The target is translation initiation factor IF-1 from Verrucomicrobiota, possibly a single domain of it: MSRPGHIEEDGIVCEVRSECVCVVQLANGHKLWAGISRRDAGKQRLAVGDRVRVEISVYDVSRGRIVMPVRRETSDDI

The starting binder is an antibody Fv: VH: EVQLQESGPSLVKPSQTLSLTCSVTGDSITNNVWSWIRKFPGNKLEYMGYIAFNGETEYHPSLKSRISITRDTSKNQHYLQLSSVTTEDTATYYCANLVYGYWGEGTLVTVSA VL: DIVLTQSPATLSVTPGDSVSLSCRASQSVRTALHWYQQKSHESPRLLIKYASISLSGIPSRFSGSGSGTDFTLSINSVETEDFGMYFCQQTDSFLATFGGGTKLEIK

Computed backbone of the complex, before any changes:
Amino acid sequence: MSRPGHIEEDGIVCEVRSECVCVVQLANGHKLWAGISRRDAGKQRLAVGDRVRVEISVYDVSRGRIVMPVRRETSDDI
Amino acid sequence: EVQLQESGPSLVKPSQTLSLTCSVTGDSITNNVWSWIRKFPGNKLEYMGYIAFNGETEYHPSLKSRISITRDTSKNQHYLQLSSVTTEDTATYYCANLVYGYWGEGTLVTVSA
Amino acid sequence: DIVLTQSPATLSVTPGDSVSLSCRASQSVRTALHWYQQKSHESPRLLIKYASISLSGIPSRFSGSGSGTDFTLSINSVETEDFGMYFCQQTDSFLATFGGGTKLEIK
């Protein structure tokens, strides 16, 4: 799924900065800036508390790309 | 303050496995990405691979058949194993975090009969 | 893989001279190009990241510029502690790669 030199992690949106940019916190407590395309932002707005999956460069863990927004489901992810 | 320290044998015989430990203090290894880099005689640097905070690894294509990077999160250590070594593997080996520019002191490993 | 070509291989100067070290990438690395100094018996020291951003504690005589394929590390008024090896490194794509280095030596 992820590109070479990237990992994918689940995280929680802890701050929304714009339509396309938020701060996501990973399970290990690490916070990063995460982006979503304008196309995806138009389909689904991000909010604090949303569960998302992010793609993160192993060379720059301060930023990530939201791969697929995952809203809270009727059953918890784990 | 994050500190990294390599340890392991300085002399390895050809065909054996080179095994090194990186001990990390000042942060949990599950919070970062940790890399191994080696410097050959003649000052050539080669990125060998990484282990990420989720345990995923990726390796230099020329090494992938004989390299393994693993970790023990309870000891806050990560490890390099390089099998079937030859004299061409003689180098100074570093563990590093390239995101923040933290490097260990390096350990010279000589492969010699 | 992305090849980084550093030139010159050796640069002989007198303290006080100003110098430029070149790094050229085989394809665009955008700004994901970093500069290290390594003196004898020491670990590499990151000087400049992302082409032009100096790390804290790095003397102001070091500066970086460039984007895409052509990058320069400049040292204004070389000091005696600056002699040693200089490497560029790219992280635009996996595998991270290093240049062959430039040796800065006293004339």
């Amino acid at each position: 799924m992820s590109r070479p030199g990237h990992i994918e992690e689940d995280g929680i949106v802890c701050e929304v900065r714009s339509e396309c940019v938020c701060v996501v916190q990973l399970a290990n407590g690490h916070k990063l800036w995460a982006g979503i395309s304008r196309r995806d932002a138009g389909k689904q707005r991000l909010a604090v508390g949303d569960r998302v999956r992010v793609e993160i460069s192993v060379y720059d863990v301060s930023r990530g790309r939201i791969v697929m927004p995952v809203r809270r489901e009727t059953s918890d992810d784990i | 303050e994050v500190q990294l320290q390599e340890s392991g044998p300085s002399l390895v015989k050809p065909s054996q496995t080179l095994s090194l430990t990186c001990s990390v203090t000042g942060d949990s290894i599950t919070n970062n990405v940790w890399s191994w880099i080696r410097k050959f005689p003649g000052n050539k640097l080669e990125y060998m691979g990484y282990i990420a905070f989720n345990g995923e690894t990726e390796y230099h294509p020329s090494l992938k058949s004989r390299i393994s990077i693993t970790r023990d999160t309870s000891k806050n250590q990560h490890y390099l194993q390089l099998s079937s070594v030859t004299t061409e593997d003689t180098a100074t080996y570093y563990c590093a975090n390239l995101v923040y520019g933290y490097w260990g002191e390096g350990t010279l490993v000589t492969v010699s009969a | 893989d992305i090849v980084l070509t550093q030139s010159p291989a050796t640069l002989s100067v007198t303290p006080g001279d100003s110098v430029s070290l070149s790094c050229r990438a085989s394809q665009s690395v955008r700004t994901a190009l970093h500069w290290y100094q390594q003196k004898s018996h020491e670990s590499p020291r990151l000087l400049i990241k992302y082409a032009s951003i100096s790390l804290s504690g790095i003397p102001s005589r070091f500066s970086g510029s460039g984007s895409g394929t052509d990058f320069t590390l400049s040292i204004n008024s070389v000091e005696t502690e600056d002699f040693g090896m200089y490497f560029c490194q790219q992280t635009d794509s996996f595998l991270a790669t290093f240049g062959g280095g430039t040796k800065l030596e006293i004339k």

Residues are numbered sequentially along each chain. The site joins the target's N-terminal stretch, Ser2 to Glu9, with its Ile56 to Arg63 segment and nearby Leu26, Asn28 and His30. All structures and binding effects described here are predicted by computation, not measured in a laboratory. Each design adds mutations to the best so far, called the template, and is compared with it.

Heavy-chain E58P with light-chain F94M is predicted to be far worse. In the template, heavy-chain Glu58 rests against target Pro4 and hydrogen-bonds to the backbone of Gly5, while light-chain Phe94 covers the same two residues. Proline cannot supply that side-chain bond, and methionine lacks a flat ring. No reliable binding mode emerges, and the loss cannot be assigned to either mutation alone.

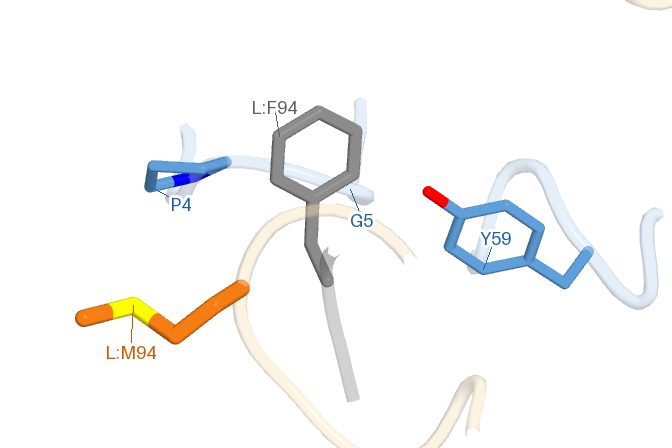
Light-chain F94M beside target Pro4, Gly5 and Tyr59, with the old side chain gray, the new one orange and target residues blue. Only one of the repeated predictions is pictured each time, with dashes for its possible hydrogen bonds; the description keeps to bonds found in a majority of the models.

Under heavy-chain N31E with light-chain S93V, the modelled interface is neither stronger nor weaker. Heavy-chain Asn31 only grazes target Asn28, and glutamate grazes Asn28 and His30. Light-chain residue 93 just reaches target Tyr59 as either serine or valine. Both positions appear too peripheral for these mutations to matter.

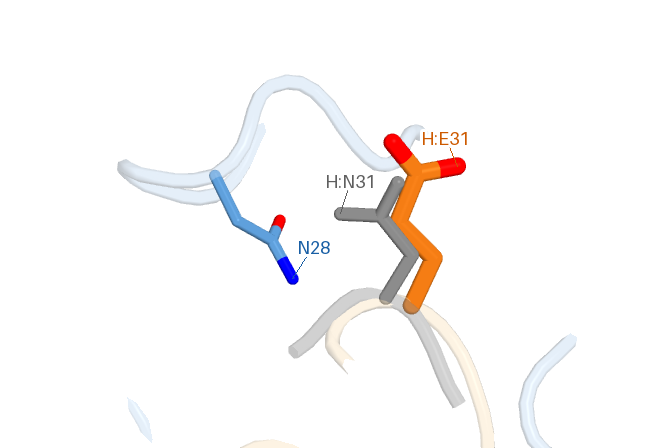
Heavy-chain N31E near target Asn28.

The heavy-chain V99D mutation is predicted to help binding. Valine in this CDR-H3 position packs against target Tyr59 and Val61. Aspartate instead lies against Asp60 and hydrogen-bonds to the backbone of Val61. Two negative charges are now close together, but the new bond plausibly outweighs their repulsion. This design becomes the template.

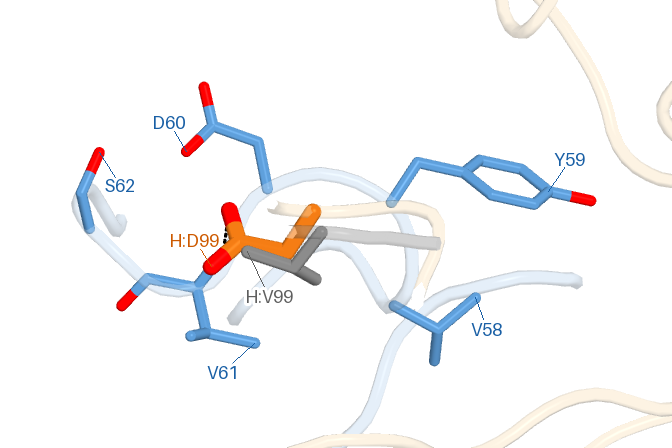
Heavy-chain V99D against the target loop from Val58 to Ser62.

Light-chain F94M alone makes for a worse predicted binder. Phenylalanine packs against target Pro4 and Gly5, whereas methionine only brushes these and Tyr59. A rigid ring probably covers the proline and the exposed glycine backbone better than a flexible chain does. Light-chain Arg30 also comes near the like-charged target Arg3.

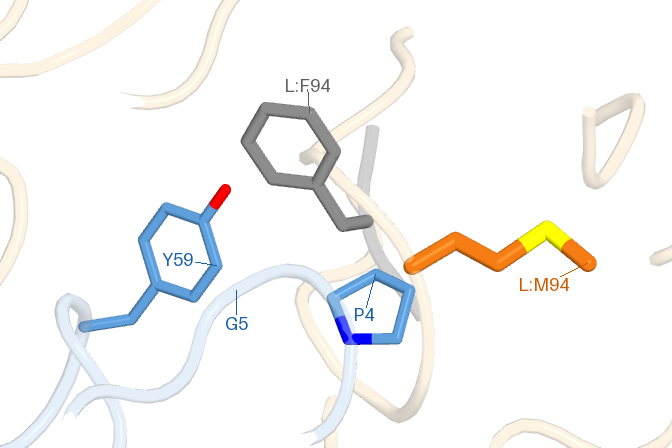
Light-chain F94M with target Pro4, Gly5 and Tyr59.

For heavy-chain N32R/A52Q, the prediction is weaker binding. Arg32 loses the faint contact that asparagine makes with target Val61, while Gln52 packs on target Ile7 as alanine does. The neighbours shift: heavy-chain Asn54 loses its packing and hydrogen bond with target Glu9, and heavy-chain Glu56 leaves Ile7. New contacts with target Val61 and Arg63 do not compensate. The larger glutamine may crowd CDR-H2, although its effect is not isolated.

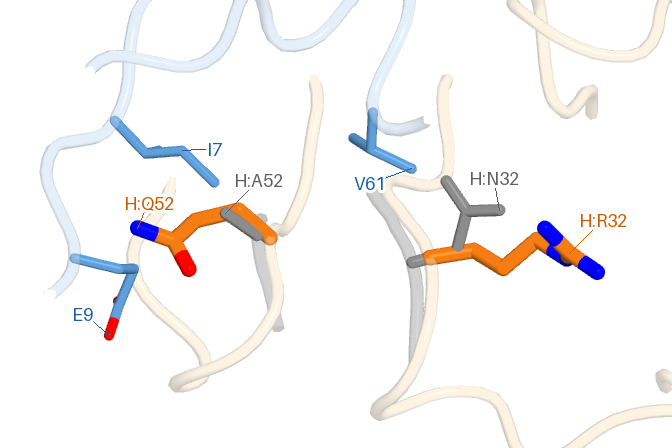
Heavy-chain N32R/A52Q with target Ile7, Glu9 and Val61.

Under heavy-chain L98F with light-chain T91E, the interface is expected to weaken. Both original side chains pack against target Tyr59. In the mutant the antibody docks differently, with heavy-chain Phe98 against target Val21, Trp33, Ala34, Gly35 and Arg63, and light-chain Glu91 hydrogen-bonded to target His30. Added bulk and charge together may leave the pocket unable to hold Tyr59.

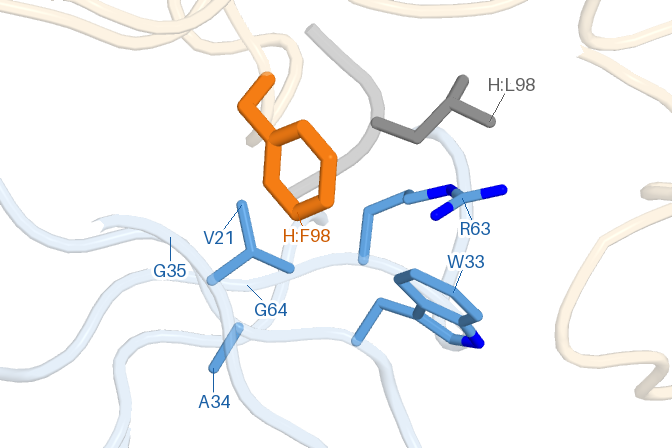
Heavy-chain L98F near target Val21, Trp33 to Gly35, Arg63 and Gly64, with the old binder laid onto the new pose.

The heavy-chain Y50D mutation is predicted to hurt binding severely. The tyrosine packs against target Val58, and with aspartate no dependable arrangement of the complex is found. A short, charged side chain is a poor partner for valine, so the likely cause is lost hydrophobic cover.

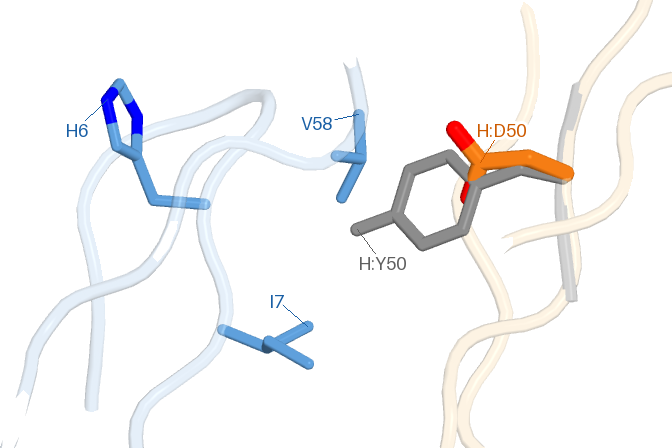
Heavy-chain Y50D, laid onto the template's pose, near target His6, Ile7 and Val58.

Against this target, heavy-chain Y100K makes for a better predicted binder. Neither tyrosine nor lysine touches the target consistently, so contacts do not explain the gain. An indirect effect on CDR-H3 shape or overall charge is possible. Lys100 joins Asp99 in the template.

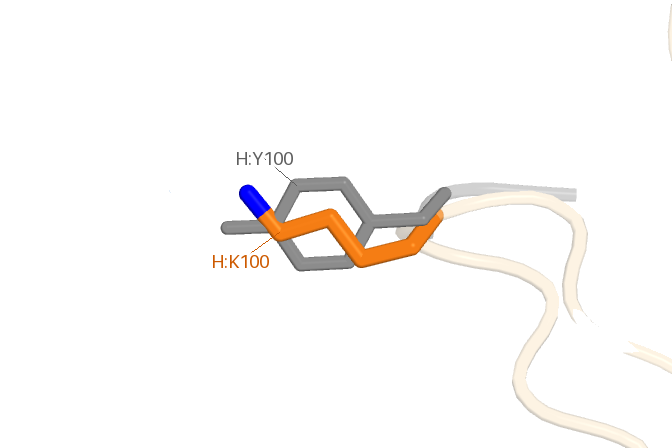
Heavy-chain Y100K, with no target residue close enough to draw.

Heavy-chain E56Y/D99H is computed to be worse. Glu56 packs against target Ile7, which tyrosine scarcely reaches. His99 removes the charge repulsion, hydrogen-bonds to target Asp60 and packs along Asp60 to Ser62, but it gives up the bond to the Val61 backbone. Either loss could account for the result.

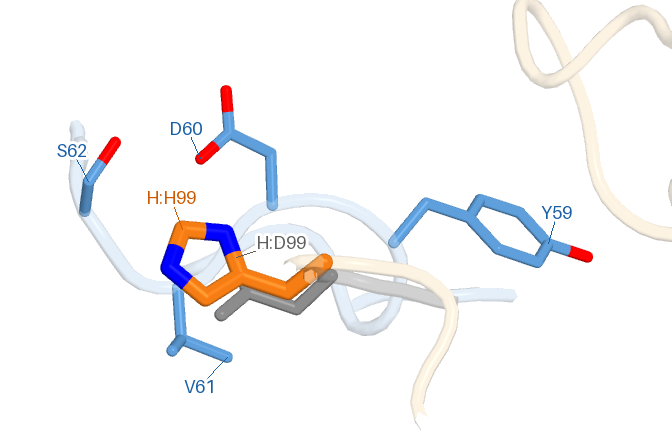
Heavy-chain D99H beside target Tyr59 to Ser62.

With heavy-chain N32Q, the predicted interface stays about as strong. Both amides only skim target Val61, so the extra methylene offers little. Heavy-chain Asn54 gains a contact with target Ile7, without evident benefit, and the template is kept.

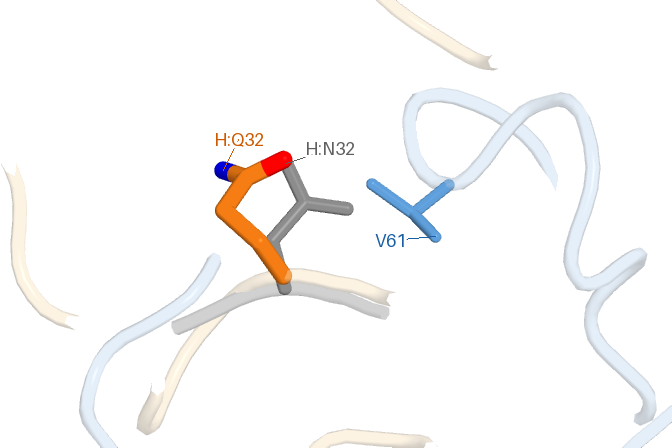
Heavy-chain N32Q near target Val61.

The light-chain I53T mutation is predicted to be neutral for binding. This CDR-L2 position makes no lasting contact with the target as isoleucine or threonine, which probably explains why a more polar side chain is tolerated.

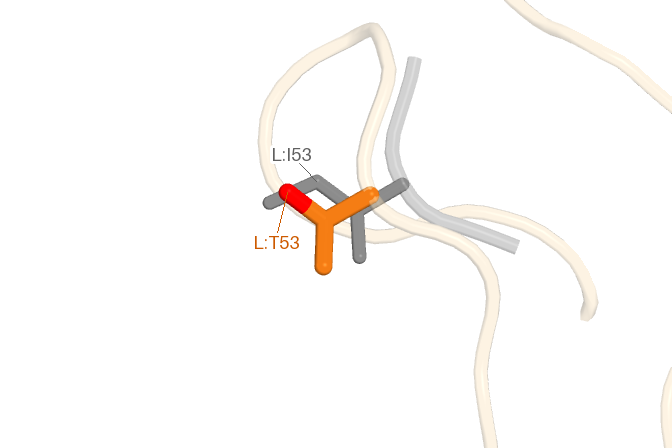
Light-chain I53T, with no target residue within drawing range.

Heavy-chain E56K/D99S makes for a better binder in the model. Lys56 keeps the packing on target Ile7 and adds hydrogen bonds to Ser2 and the backbone of His6. Ser99 still touches target Asp60 and bonds to the Val61 backbone, now without a like charge, and its own backbone pairs with that of Tyr59. Elsewhere, heavy-chain Val33 reaches target Val61, and light-chain Tyr50 bonds to target Arg63. Both mutations look useful, but their shares cannot be separated. Both enter the template.

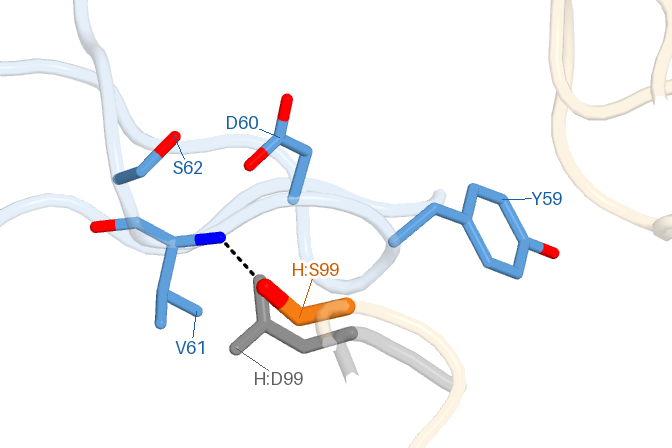
Heavy-chain D99S beside target Tyr59 to Ser62.

For light-chain T91M, the prediction is worse binding. Methionine packs against target Tyr59 just as threonine does, and neighbours gain contacts with target Ile7 and Asp60, so no lost contact explains the decline. As with the earlier glutamate, a longer side chain may fit poorly beside the Tyr59 ring.

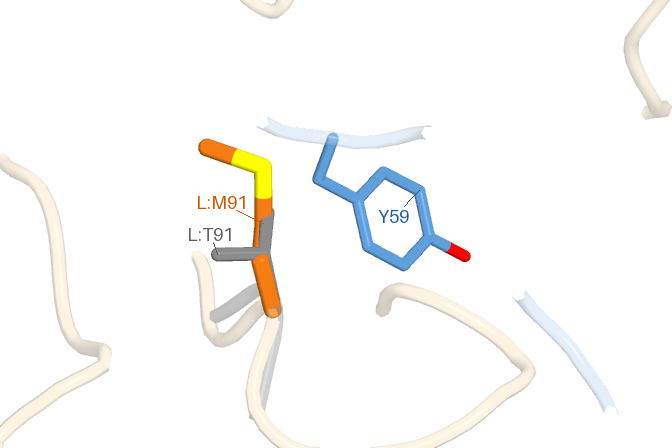
Light-chain T91M against target Tyr59.

Under light-chain I53T, now on the updated template, the modelled interface is again essentially unchanged. The position remains out of contact. Heavy-chain Asn54 picks up packing on target Ile7, and light-chain Tyr50 on target Asp60, but neither brings a clear gain.

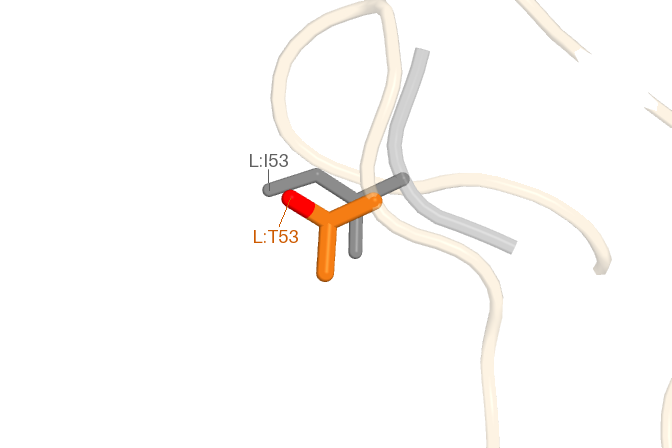
Light-chain I53T in the updated template, with no target residue near enough to show.

Heavy-chain F53S with light-chain Y50E is expected to hurt binding. Heavy-chain Phe53 spans target Ile7, Glu9, Leu26 and Val61, whereas serine hardly reaches Ile7 and Glu9. Light-chain Tyr50 hydrogen-bonds to target Asp60 and Arg63 and packs against the arginine. Glutamate keeps only a glancing contact with Arg63, despite its complementary charge. Either lost ring could be responsible.

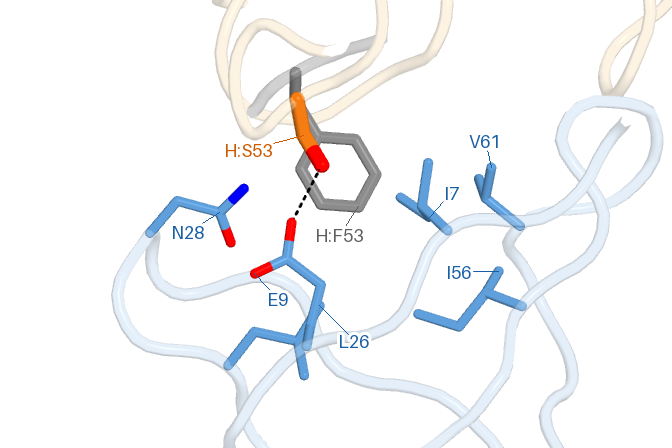
Heavy-chain F53S with target Ile7, Glu9, Leu26, Asn28, Ile56 and Val61.

The best design overall carries heavy-chain E56K/V99S/Y100K and an unchanged light chain. It is predicted to bind far better than the start, with moderate confidence in the modelled interface.

Its sequence is: VH: EVQLQESGPSLVKPSQTLSLTCSVTGDSITNNVWSWIRKFPGNKLEYMGYIAFNGKTEYHPSLKSRISITRDTSKNQHYLQLSSVTTEDTATYYCANLSKGYWGEGTLVTVSA VL: DIVLTQSPATLSVTPGDSVSLSCRASQSVRTALHWYQQKSHESPRLLIKYASISLSGIPSRFSGSGSGTDFTLSINSVETEDFGMYFCQQTDSFLATFGGGTKLEIK

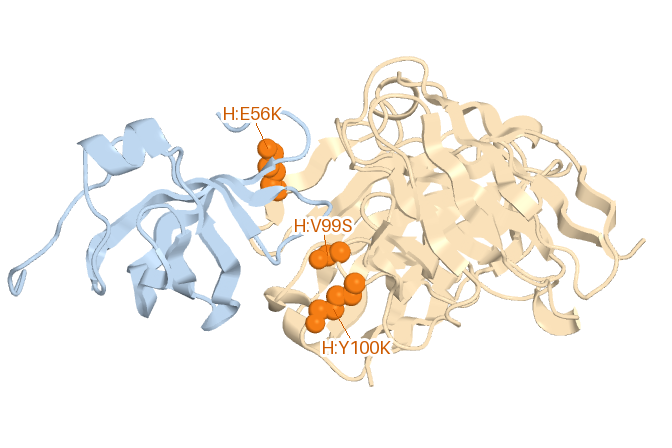
The final complex, with the target pale blue, the binder pale orange and side chains that differ from the start as orange spheres.

For this target, the predictions favor aromatic side chains at heavy-chain 50, over target Val58, and light-chain 94, over target Pro4 and Gly5. Paired mutations suggest the same for heavy-chain 53, on the hydrophobic patch around target Ile7, and light-chain 50, beside target Asp60 and Arg63. Target Tyr59 appears best held by the original pocket of heavy-chain Tyr47 and Leu98 with light-chain Thr91 and Ala96.

Around this core, the models favor hydrogen bonds to the target's backbone: from a small polar residue at heavy-chain 99, preferably uncharged, and from heavy-chain Lys56 and Glu58. Heavy-chain Lys100 is also favored, for unclear reasons. The changes to avoid are removing the contacting rings, lengthening light-chain 91 and, less certainly, enlarging heavy-chain 52 or 98 or placing proline at heavy-chain 58.